Scientist: The target is an Hpt domain-containing protein from Dyadobacter.

Target sequence: MDLTFLRNLMNGDERLVSNFVRIFREQAPKQIEEIQEALANEDWENFSNLVHSLKTQFAYLGLTDLSEQMKIMEFEVDNGDKNLLKPLLEHFHKEFRILSEKELQ

Starting minibinder: SSSAKKEEIEEYLIRALMDFMDEVDRRVGEDDEDGGVFSSSDLALVKRAVRSIQRILKKLDAQ

Predicted complex (target, then binder):
Amino acid sequence: MDLTFLRNLMNGDERLVSNFVRIFREQAPKQIEEIQEALANEDWENFSNLVHSLKTQFAYLGLTDLSEQMKIMEFEVDNGDKNLLKPLLEHFHKEFRILSEKELQ
Amino acid sequence: SSSAKKEEIEEYLIRALMDFMDEVDRRVGEDDEDGGVFSSSDLALVKRAVRSIQRILKKLDAQ
Repeated sequence: MDLTFLRNLMNGDERLVSNFVRIFREQAPKQIEEIQEALANEDWENFSNLVHSLKTQFAYLGLTDLSEQMKIMEFEVDNGDKNLLKPLLEHFHKEFRILSEKELQ
Repeated sequence: SSSAKKEEIEEYLIRALMDFMDEVDRRVGEDDEDGGVFSSSDLALVKRAVRSIQRILKKLDAQ
């Protein structure tokens, strides 16, 4: 996790940075569960909205690889091949689990 | 003046900021290009929102 961009965005306010990260840690696992449910229910509009939200959150936290995975799933659900979403989401879960164990306790 | 109430307000404002950031990025995503999440106009809008939140929290701390 690289907080340089977020710190600049918050004008050097370390309390806001810390609280943003804390809220992200609380919110992201719930949003990922909702993405799983949206895929299972073929709720493509909700899937798209959720991956978009995580894309921006990961980007602000410098988690560029995870943000790119959300961007790819956003494209595929909106304009591409929905058959790719399940394997893409499975790959994302493996990467996010590693992140959770290191940085989201 | 309760620190728990101030923390609740701060959390609400940060969640609102996250929602605002989604909307700003969604507006840019209507372009056909792979637009970066961090265009200069998006950055300016988000920083303006951050400054507003900072003013609110400063007033709460000053009670």

All structures and outcomes here are computed rather than measured, so real binding may differ.

Is the first swap, p.Arg15Met, likely to harm binding?

Colleague: No, it is predicted to be about neutral. Arg15, in the binder's first helix, rests on target Ile23, forms a salt bridge with Glu26 and hydrogen-bonds to Gln27. Methionine only grazes Ile23 and Gln27, while binder Met21 gains contact with target Leu9. The arginine's polar links therefore seem dispensable. The starting design remains our baseline.

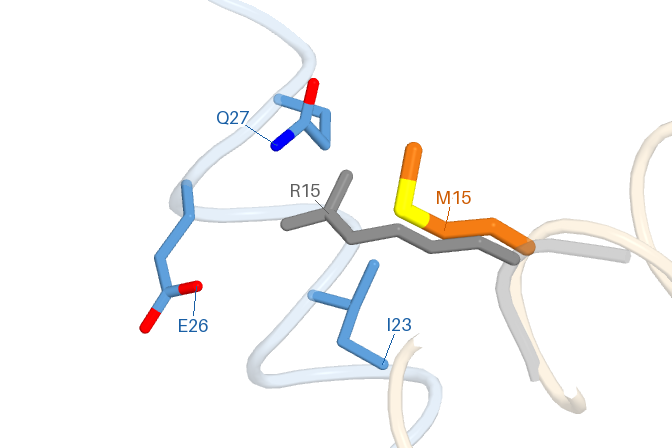
The p.Arg15Met swap beside target Ile23, Glu26 and Gln27, with the old side chain gray, the new one orange and target residues blue. Only one of the repeated predictions is pictured each time, with dashes for its possible hydrogen bonds; some don't hold up in repeat predictions, and the text doesn't count them.

Scientist: Would p.Asp22Ala be a step backward?

Colleague: No, a predicted step forward. In the first helix, Asp22 touches and hydrogen-bonds to target Ser53, whereas Ala22 makes a backbone hydrogen bond to target His52. Elsewhere, binder Glu10 settles against target Asn19, and binder Leu17 and Lys47 leave target Met10 and Asn8, respectively. A small, uncharged residue may fit here without the cost of stripping water from a carboxylate. This becomes the baseline.

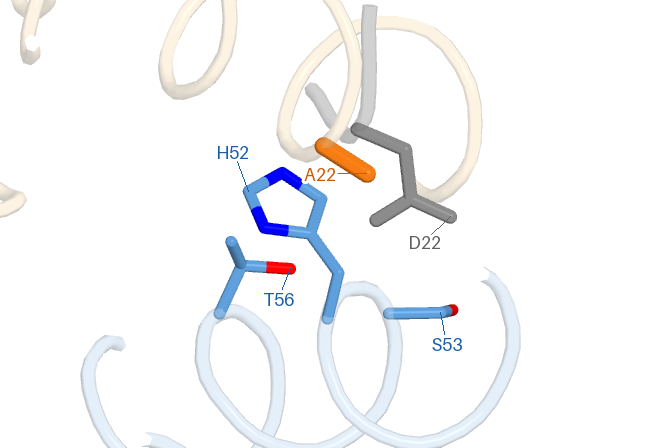
The p.Asp22Ala swap with target His52, Ser53 and Thr56.

Scientist: Is weaker binding predicted for p.Phe38His with p.Val50Leu?

Colleague: No, comparable binding is predicted. Both sit in the second helix. Phe38 lies against target Phe5, Ala59 and Tyr60, and histidine keeps only Phe5. Leucine covers target Leu9 and Met10 just as valine does. The phenylalanine's broader contact may not be essential, but neither swap is carried forward.

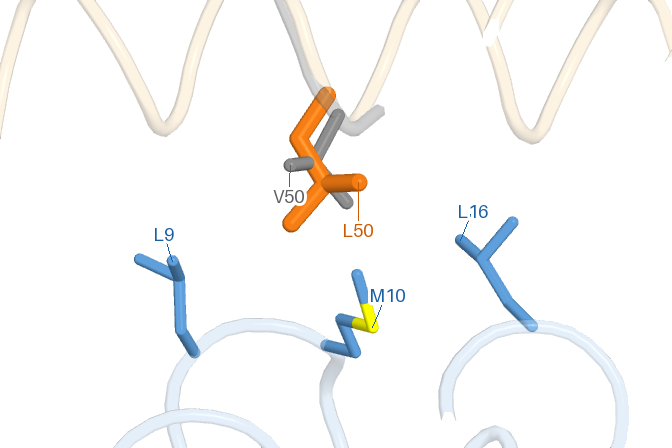
The p.Val50Leu swap with target Leu9, Met10 and Leu16.

Scientist: I wonder whether p.Lys47Arg is expected to make this a weaker binder.

Colleague: Not weaker, just about equivalent in the prediction. This second-helix position keeps touching target Leu9, and arginine adds hydrogen bonds to target Asn8, including its backbone. Those may merely replace bonds to water. The baseline keeps lysine.

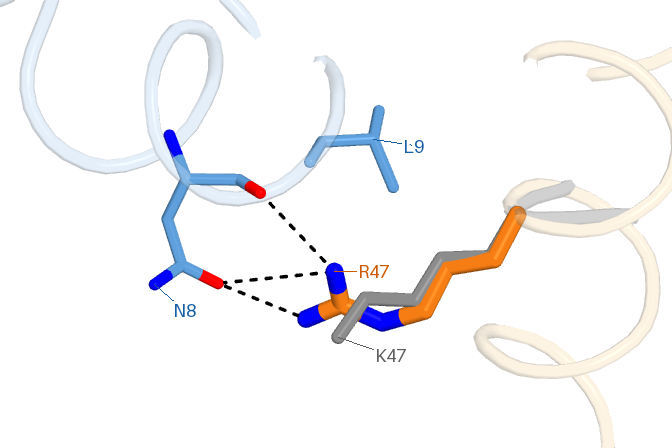
The p.Lys47Arg swap with target Asn8 and Leu9.

Scientist: Is modelled binding better after p.Phe38Leu and p.Leu43Trp, or not?

Colleague: It is predicted to be worse. Leu38 keeps target Tyr60 but loses Phe5 and Ala59. Also in the second helix, Trp43 retains leucine's contact with target Phe5 and reaches Leu9. Binder Glu11 loses its salt bridge to target Arg22. Tryptophan may be too bulky here, though this step cannot separate the two swaps.

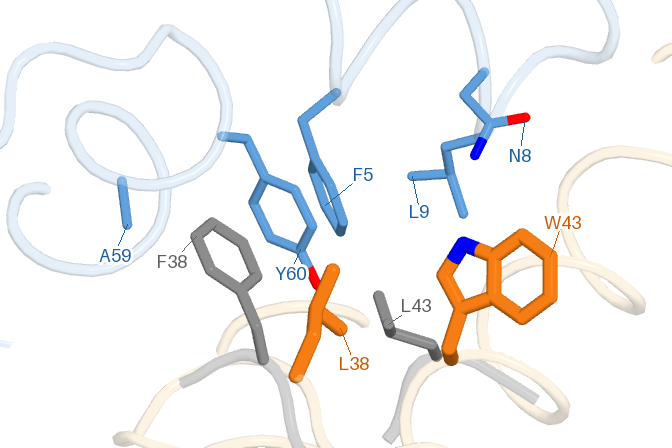
The p.Phe38Leu and p.Leu43Trp swaps with target Phe5, Asn8, Leu9, Ala59 and Tyr60.

Scientist: Does p.Met21Leu improve recognition of the target?

Colleague: No, predicted recognition worsens sharply. Met21, in the first helix, nestles against target Phe20 and Tyr60. Leucine keeps both and adds Leu9, but other contacts rearrange. Although some form, binder Val37 and Phe38 lose target Ala59, and binder Leu43 loses target Phe5. Flexible methionine may fit these aromatic rings in a way that branched leucine cannot without disturbing its neighbours.

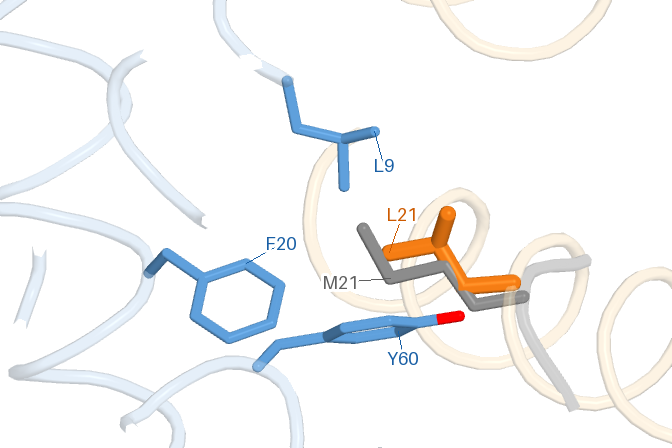
The p.Met21Leu swap with target Leu9, Phe20 and Tyr60.

Scientist: Is p.Glu11Phe with p.Val50Met likely to be harmful?

Colleague: Yes, it is predicted to be very harmful. In the first helix, Glu11 touches target Ile23 and pairs with Arg22, though it lies near the similarly charged Glu26. Phenylalanine touches Ile23 and Gln27 with no salt bridge, and binder Arg15 loses its own bridge to target Glu26. Met50 adds target Leu16 to Leu9 and Met10. Lost charge pairing or added bulk could outweigh the extra hydrophobic contact.

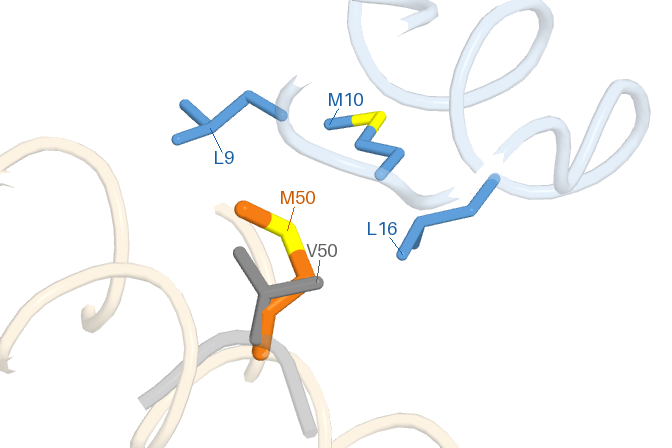
The p.Val50Met swap with target Leu9, Met10 and Leu16.

Scientist: Would p.Glu11Arg with p.Arg26Tyr set the binder back?

Colleague: Yes, modelled binding worsens. Arg11 pairs with target Glu26 but now sits near positive target Arg22, while binder Arg15 loses target Ile23 and Glu26. Reversing the charge seems to trade one repulsion for another. Further along the first helix, Tyr26 preserves arginine's hydrogen bond to target Asn49 and contact with His52, but it could still share the blame.

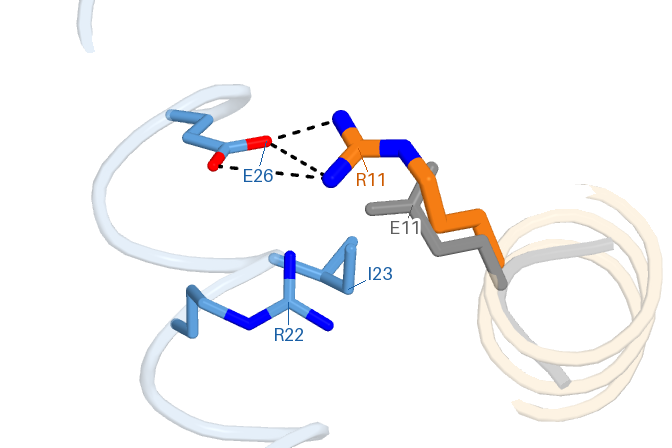
The p.Glu11Arg swap with target Arg22, Ile23 and Glu26.

Scientist: Is p.Ala22His expected to bind less well than the baseline?

Colleague: Yes, much weaker binding is expected. Histidine presses against target Ser53 and Gln57, giving up alanine's backbone bond to His52. Despite gains elsewhere, binder Met18 loses target Phe24 and binder Asp25 loses target His52. The ring probably needs more room than this spot allows.

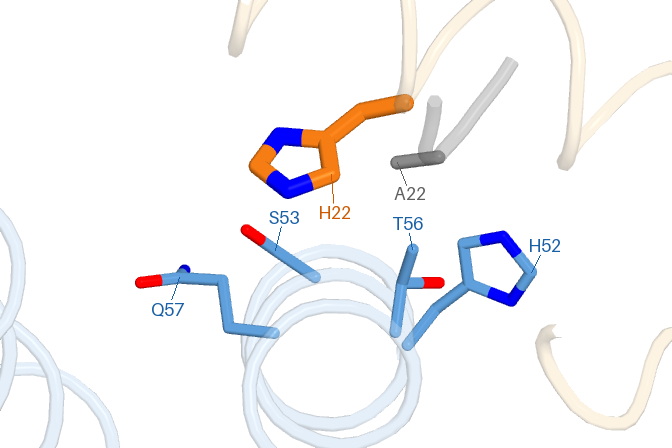
The p.Ala22His swap with target His52, Ser53, Thr56 and Gln57.

Scientist: Can you tell me whether p.Arg15Trp is predicted to make a weaker binder?

Colleague: Yes, far weaker by prediction. Tryptophan lies against target Ile23 and Gln27, without arginine's salt bridge to Glu26 or hydrogen bond to Gln27. Methionine gives up those bonds at no evident cost, so the large, rigid ring is the likelier problem.

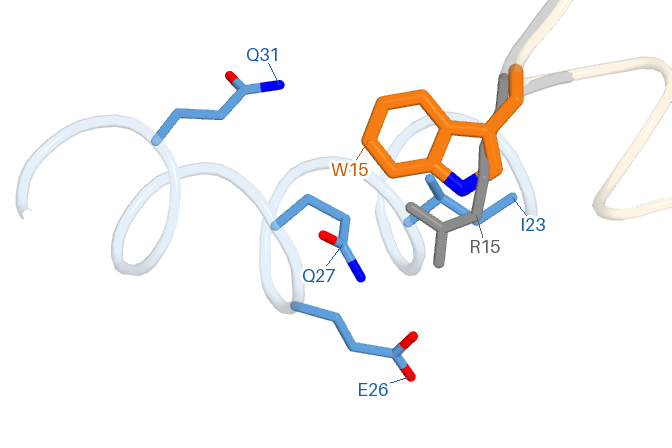
The p.Arg15Trp swap with target Ile23, Glu26, Gln27 and Gln31.

Scientist: Is predicted binding better after p.Gln54Leu, or not?

Colleague: No, it is computed to be worse. Gln54, in the second helix, hydrogen-bonds to target Asp13 and the backbone of Met10 while touching Leu16. Leucine touches Asp13 and Leu16, but its side chain can make neither bond. This edge of a target loop appears to favor a polar partner.

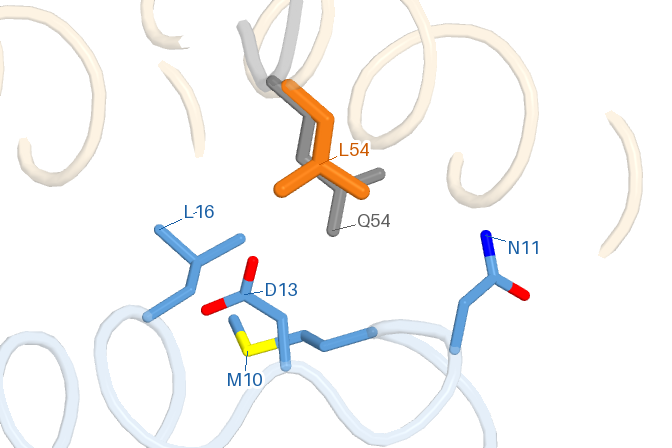
The p.Gln54Leu swap with target Met10, Asn11, Asp13 and Leu16.

Scientist: Do p.Arg15Asn and p.Met18His together improve recognition?

Colleague: No, modelled recognition is much poorer. Met18, in the first helix, spans target Phe20, Ile23 and Phe24, while histidine reaches only Phe20. Asn15 keeps just the hydrogen bond to target Gln27, and binder Glu11 loses its pairing with target Arg22. A polar ring plausibly suits that hydrophobic patch badly, although neither swap is tested alone.

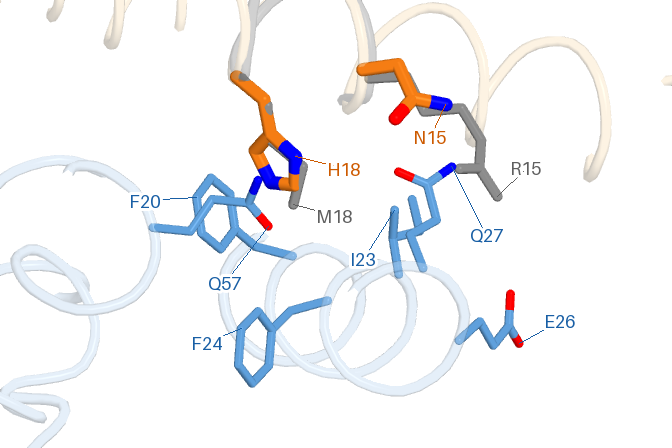
The p.Met18His and p.Arg15Asn swaps with target Phe20, Ile23, Phe24, Glu26, Gln27 and Gln57.

Scientist: Is p.Gln54Arg with p.Asp61Asn likely to hurt binding?

Colleague: Yes, it is predicted to hurt. Arg54 keeps target Leu16 and forms a salt bridge with Asp13, but loses the bond to Met10's backbone. Near the second helix's end, Asn61 gives up aspartate's salt bridge to target Arg15 and finds no lasting partner. The new charge pair apparently fails to repay those losses.

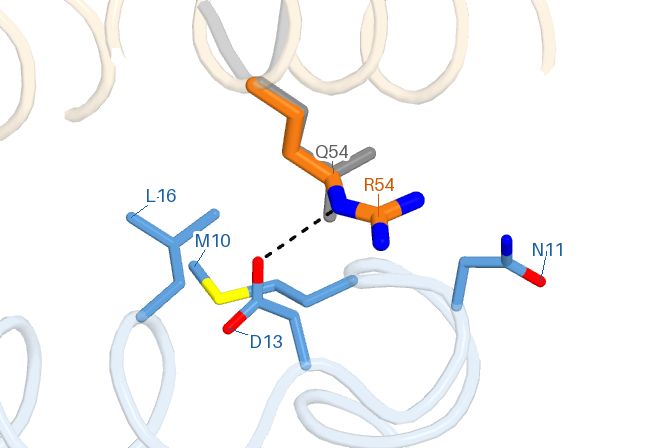
The p.Gln54Arg swap with target Met10, Asn11, Asp13 and Leu16.

Scientist: Would p.Arg26Tyr alone be a step backward?

Colleague: Yes, predicted binding worsens. Tyrosine stays against target His52 but lacks the hydrogen bond to Asn49. Binder Asp25 also loses target His52, and binder Glu11 its bridge to target Arg22. The earlier tyrosine variant keeps the Asn49 bond and still fares worse, so that bond may not be the whole explanation.

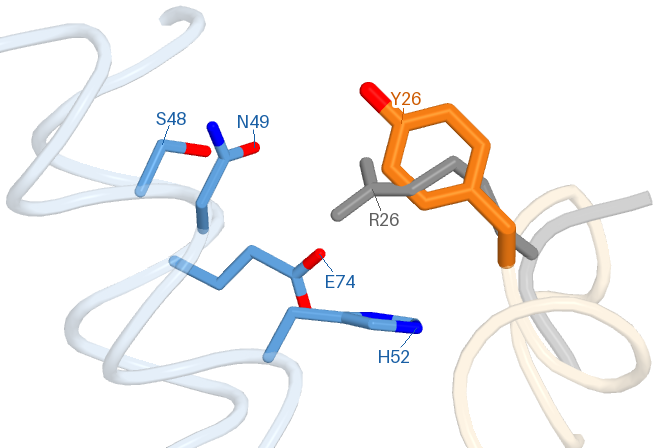
The p.Arg26Tyr swap with target Ser48, Asn49, His52 and Glu74.

Scientist: Is weaker binding expected with p.Glu10Asp and p.Leu57Pro?

Colleague: Yes, far weaker binding is predicted. In the first helix, Glu10 forms a salt bridge with target Arg15 and hydrogen-bonds to Asn19, whereas aspartate here only brushes Asn19. Pro57 loses leucine's faint contact with target Leu16. Binder Ile14, Val37 and Phe38 also lose contacts. Proline, lacking a backbone amide hydrogen, may distort the second helix.

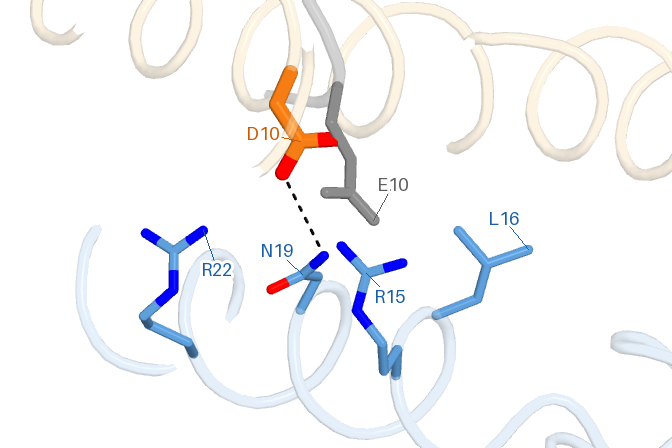
The p.Glu10Asp swap with target Arg15, Leu16, Asn19 and Arg22.

Scientist: I wonder whether p.Glu10Asp by itself is expected to weaken the binder.

Colleague: Yes, it is predicted to be weaker, though less severely. Aspartate now keeps the salt bridge to target Arg15 and hydrogen bond to Asn19, but no longer fits snugly against Asn19. Binder Ile14 again loses target Leu16. Glutamate's extra reach seems useful, and proline probably adds to the damage in the previous step.

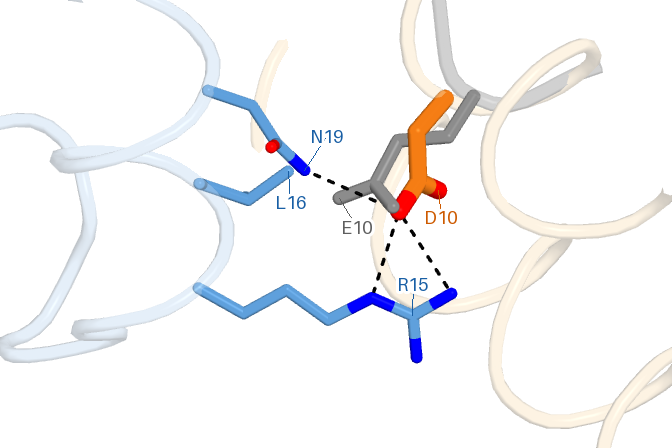
The p.Glu10Asp swap with target Arg15, Leu16 and Asn19.

Scientist: Is computed binding better after p.Ala22His with p.Val50Tyr, or not?

Colleague: No, it is predicted to be far worse. The binder cannot be placed reliably, so the fate of Ala22's bond to target His52 and Val50's contacts with target Leu9 and Met10 is unknown. His22 is already very unfavorable alone, which leaves tyrosine's effect unclear.

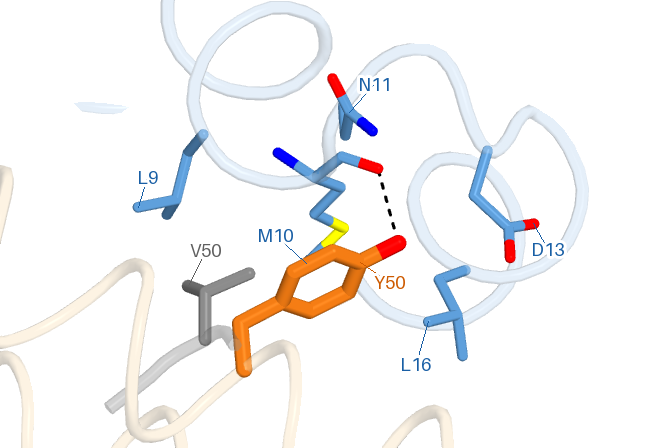
The p.Val50Tyr swap with target Leu9, Met10, Asn11, Asp13 and Leu16.

Scientist: Does p.Phe38Glu with p.Asp42Gln improve recognition?

Colleague: Yes, predicted recognition improves. Glu38 gives up phenylalanine's contacts with target Phe5, Ala59 and Tyr60 and has no stable target partner. Nearby in the second helix, Gln42 skims target Tyr60, where aspartate makes no lasting contact. Binder Glu11 also loses its bridge to target Arg22. These contacts do not explain the gain, and neither swap can take sole credit. Both enter the baseline.

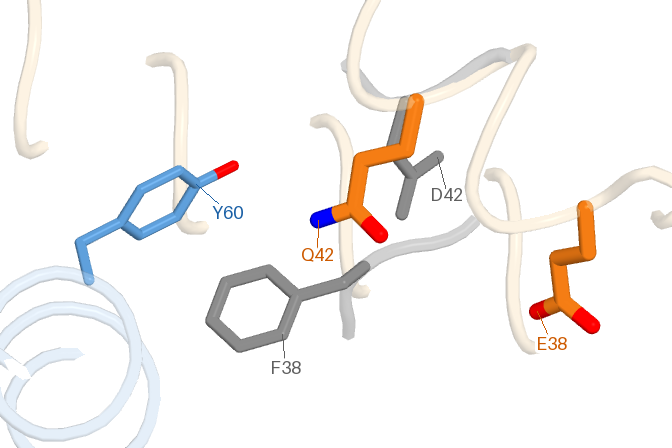
The p.Phe38Glu and p.Asp42Gln swaps with target Tyr60, the old binder overlaid on the new pose.

Scientist: Is p.Glu10Tyr with p.Arg26His likely to be harmful?

Colleague: Yes, harm is predicted. Tyr10 lies against target Arg15, Leu16 and Asn19 but lacks glutamate's salt bridge and hydrogen bond. His26 loses the bond to target Asn49 and scarcely reaches His52. A new hydrogen bond from binder Arg51 to target Asn11 apparently cannot compensate, and the baseline stands.

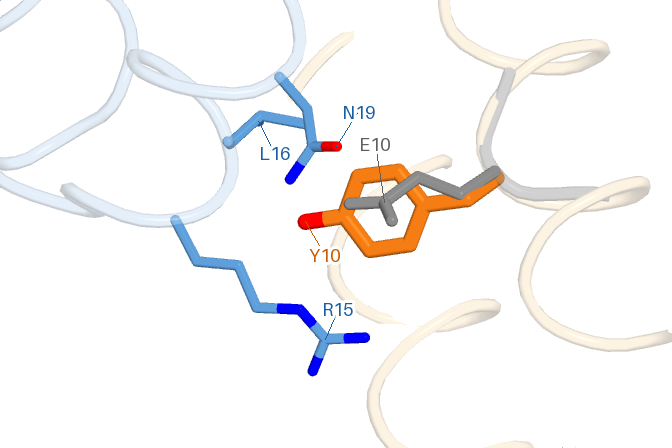
The p.Glu10Tyr swap with target Arg15, Leu16 and Asn19.

Scientist: Which design comes out best overall?

Colleague: The one carrying p.Asp22Ala, p.Phe38Glu and p.Asp42Gln. It is predicted to be far better than the start, with a confidently modelled interface.

Final sequence: SSSAKKEEIEEYLIRALMDFMAEVDRRVGEDDEDGGVESSSQLALVKRAVRSIQRILKKLDAQ

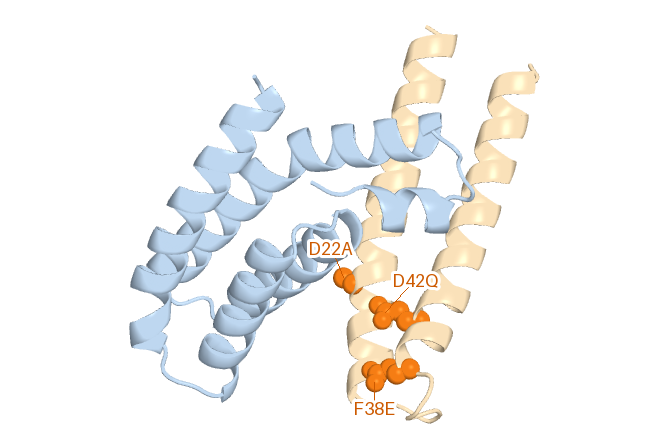
The whole final complex, with the target pale blue, the binder pale orange and the side chains changed from the start as orange spheres.

Scientist: What does this target want from a binder?

Colleague: The predictions favor a hydrophobic centre with closely fitted side chains. On the first helix, binder Ile14, Leu17, Met18 and Met21 cover the patch around target Phe20, with methionine preferred over leucine at 21 and probably over histidine at 18. On the second, binder Leu43, Val46 and Val50 cover target Phe5, Leu9 and Met10. Binder position 22 does best with small, neutral alanine.

Around that centre, they favor polar side chains with suitable reach. Binder Glu10 and Asp61 pair with target Arg15, binder Asp25 with target Lys55, binder Arg26 with target Asn49, and binder Gln54 with target Asp13 and the Met10 backbone. Binder Glu38 and Gln42 are favored together despite hardly meeting the target.

In the binder, the predictions argue against tryptophan at 15, histidine at 22, tyrosine at 26, leucine at 54, a shorter acid at 10 and probably proline within the second helix. Extra contacts often bring no predicted gain, especially when they displace existing ones.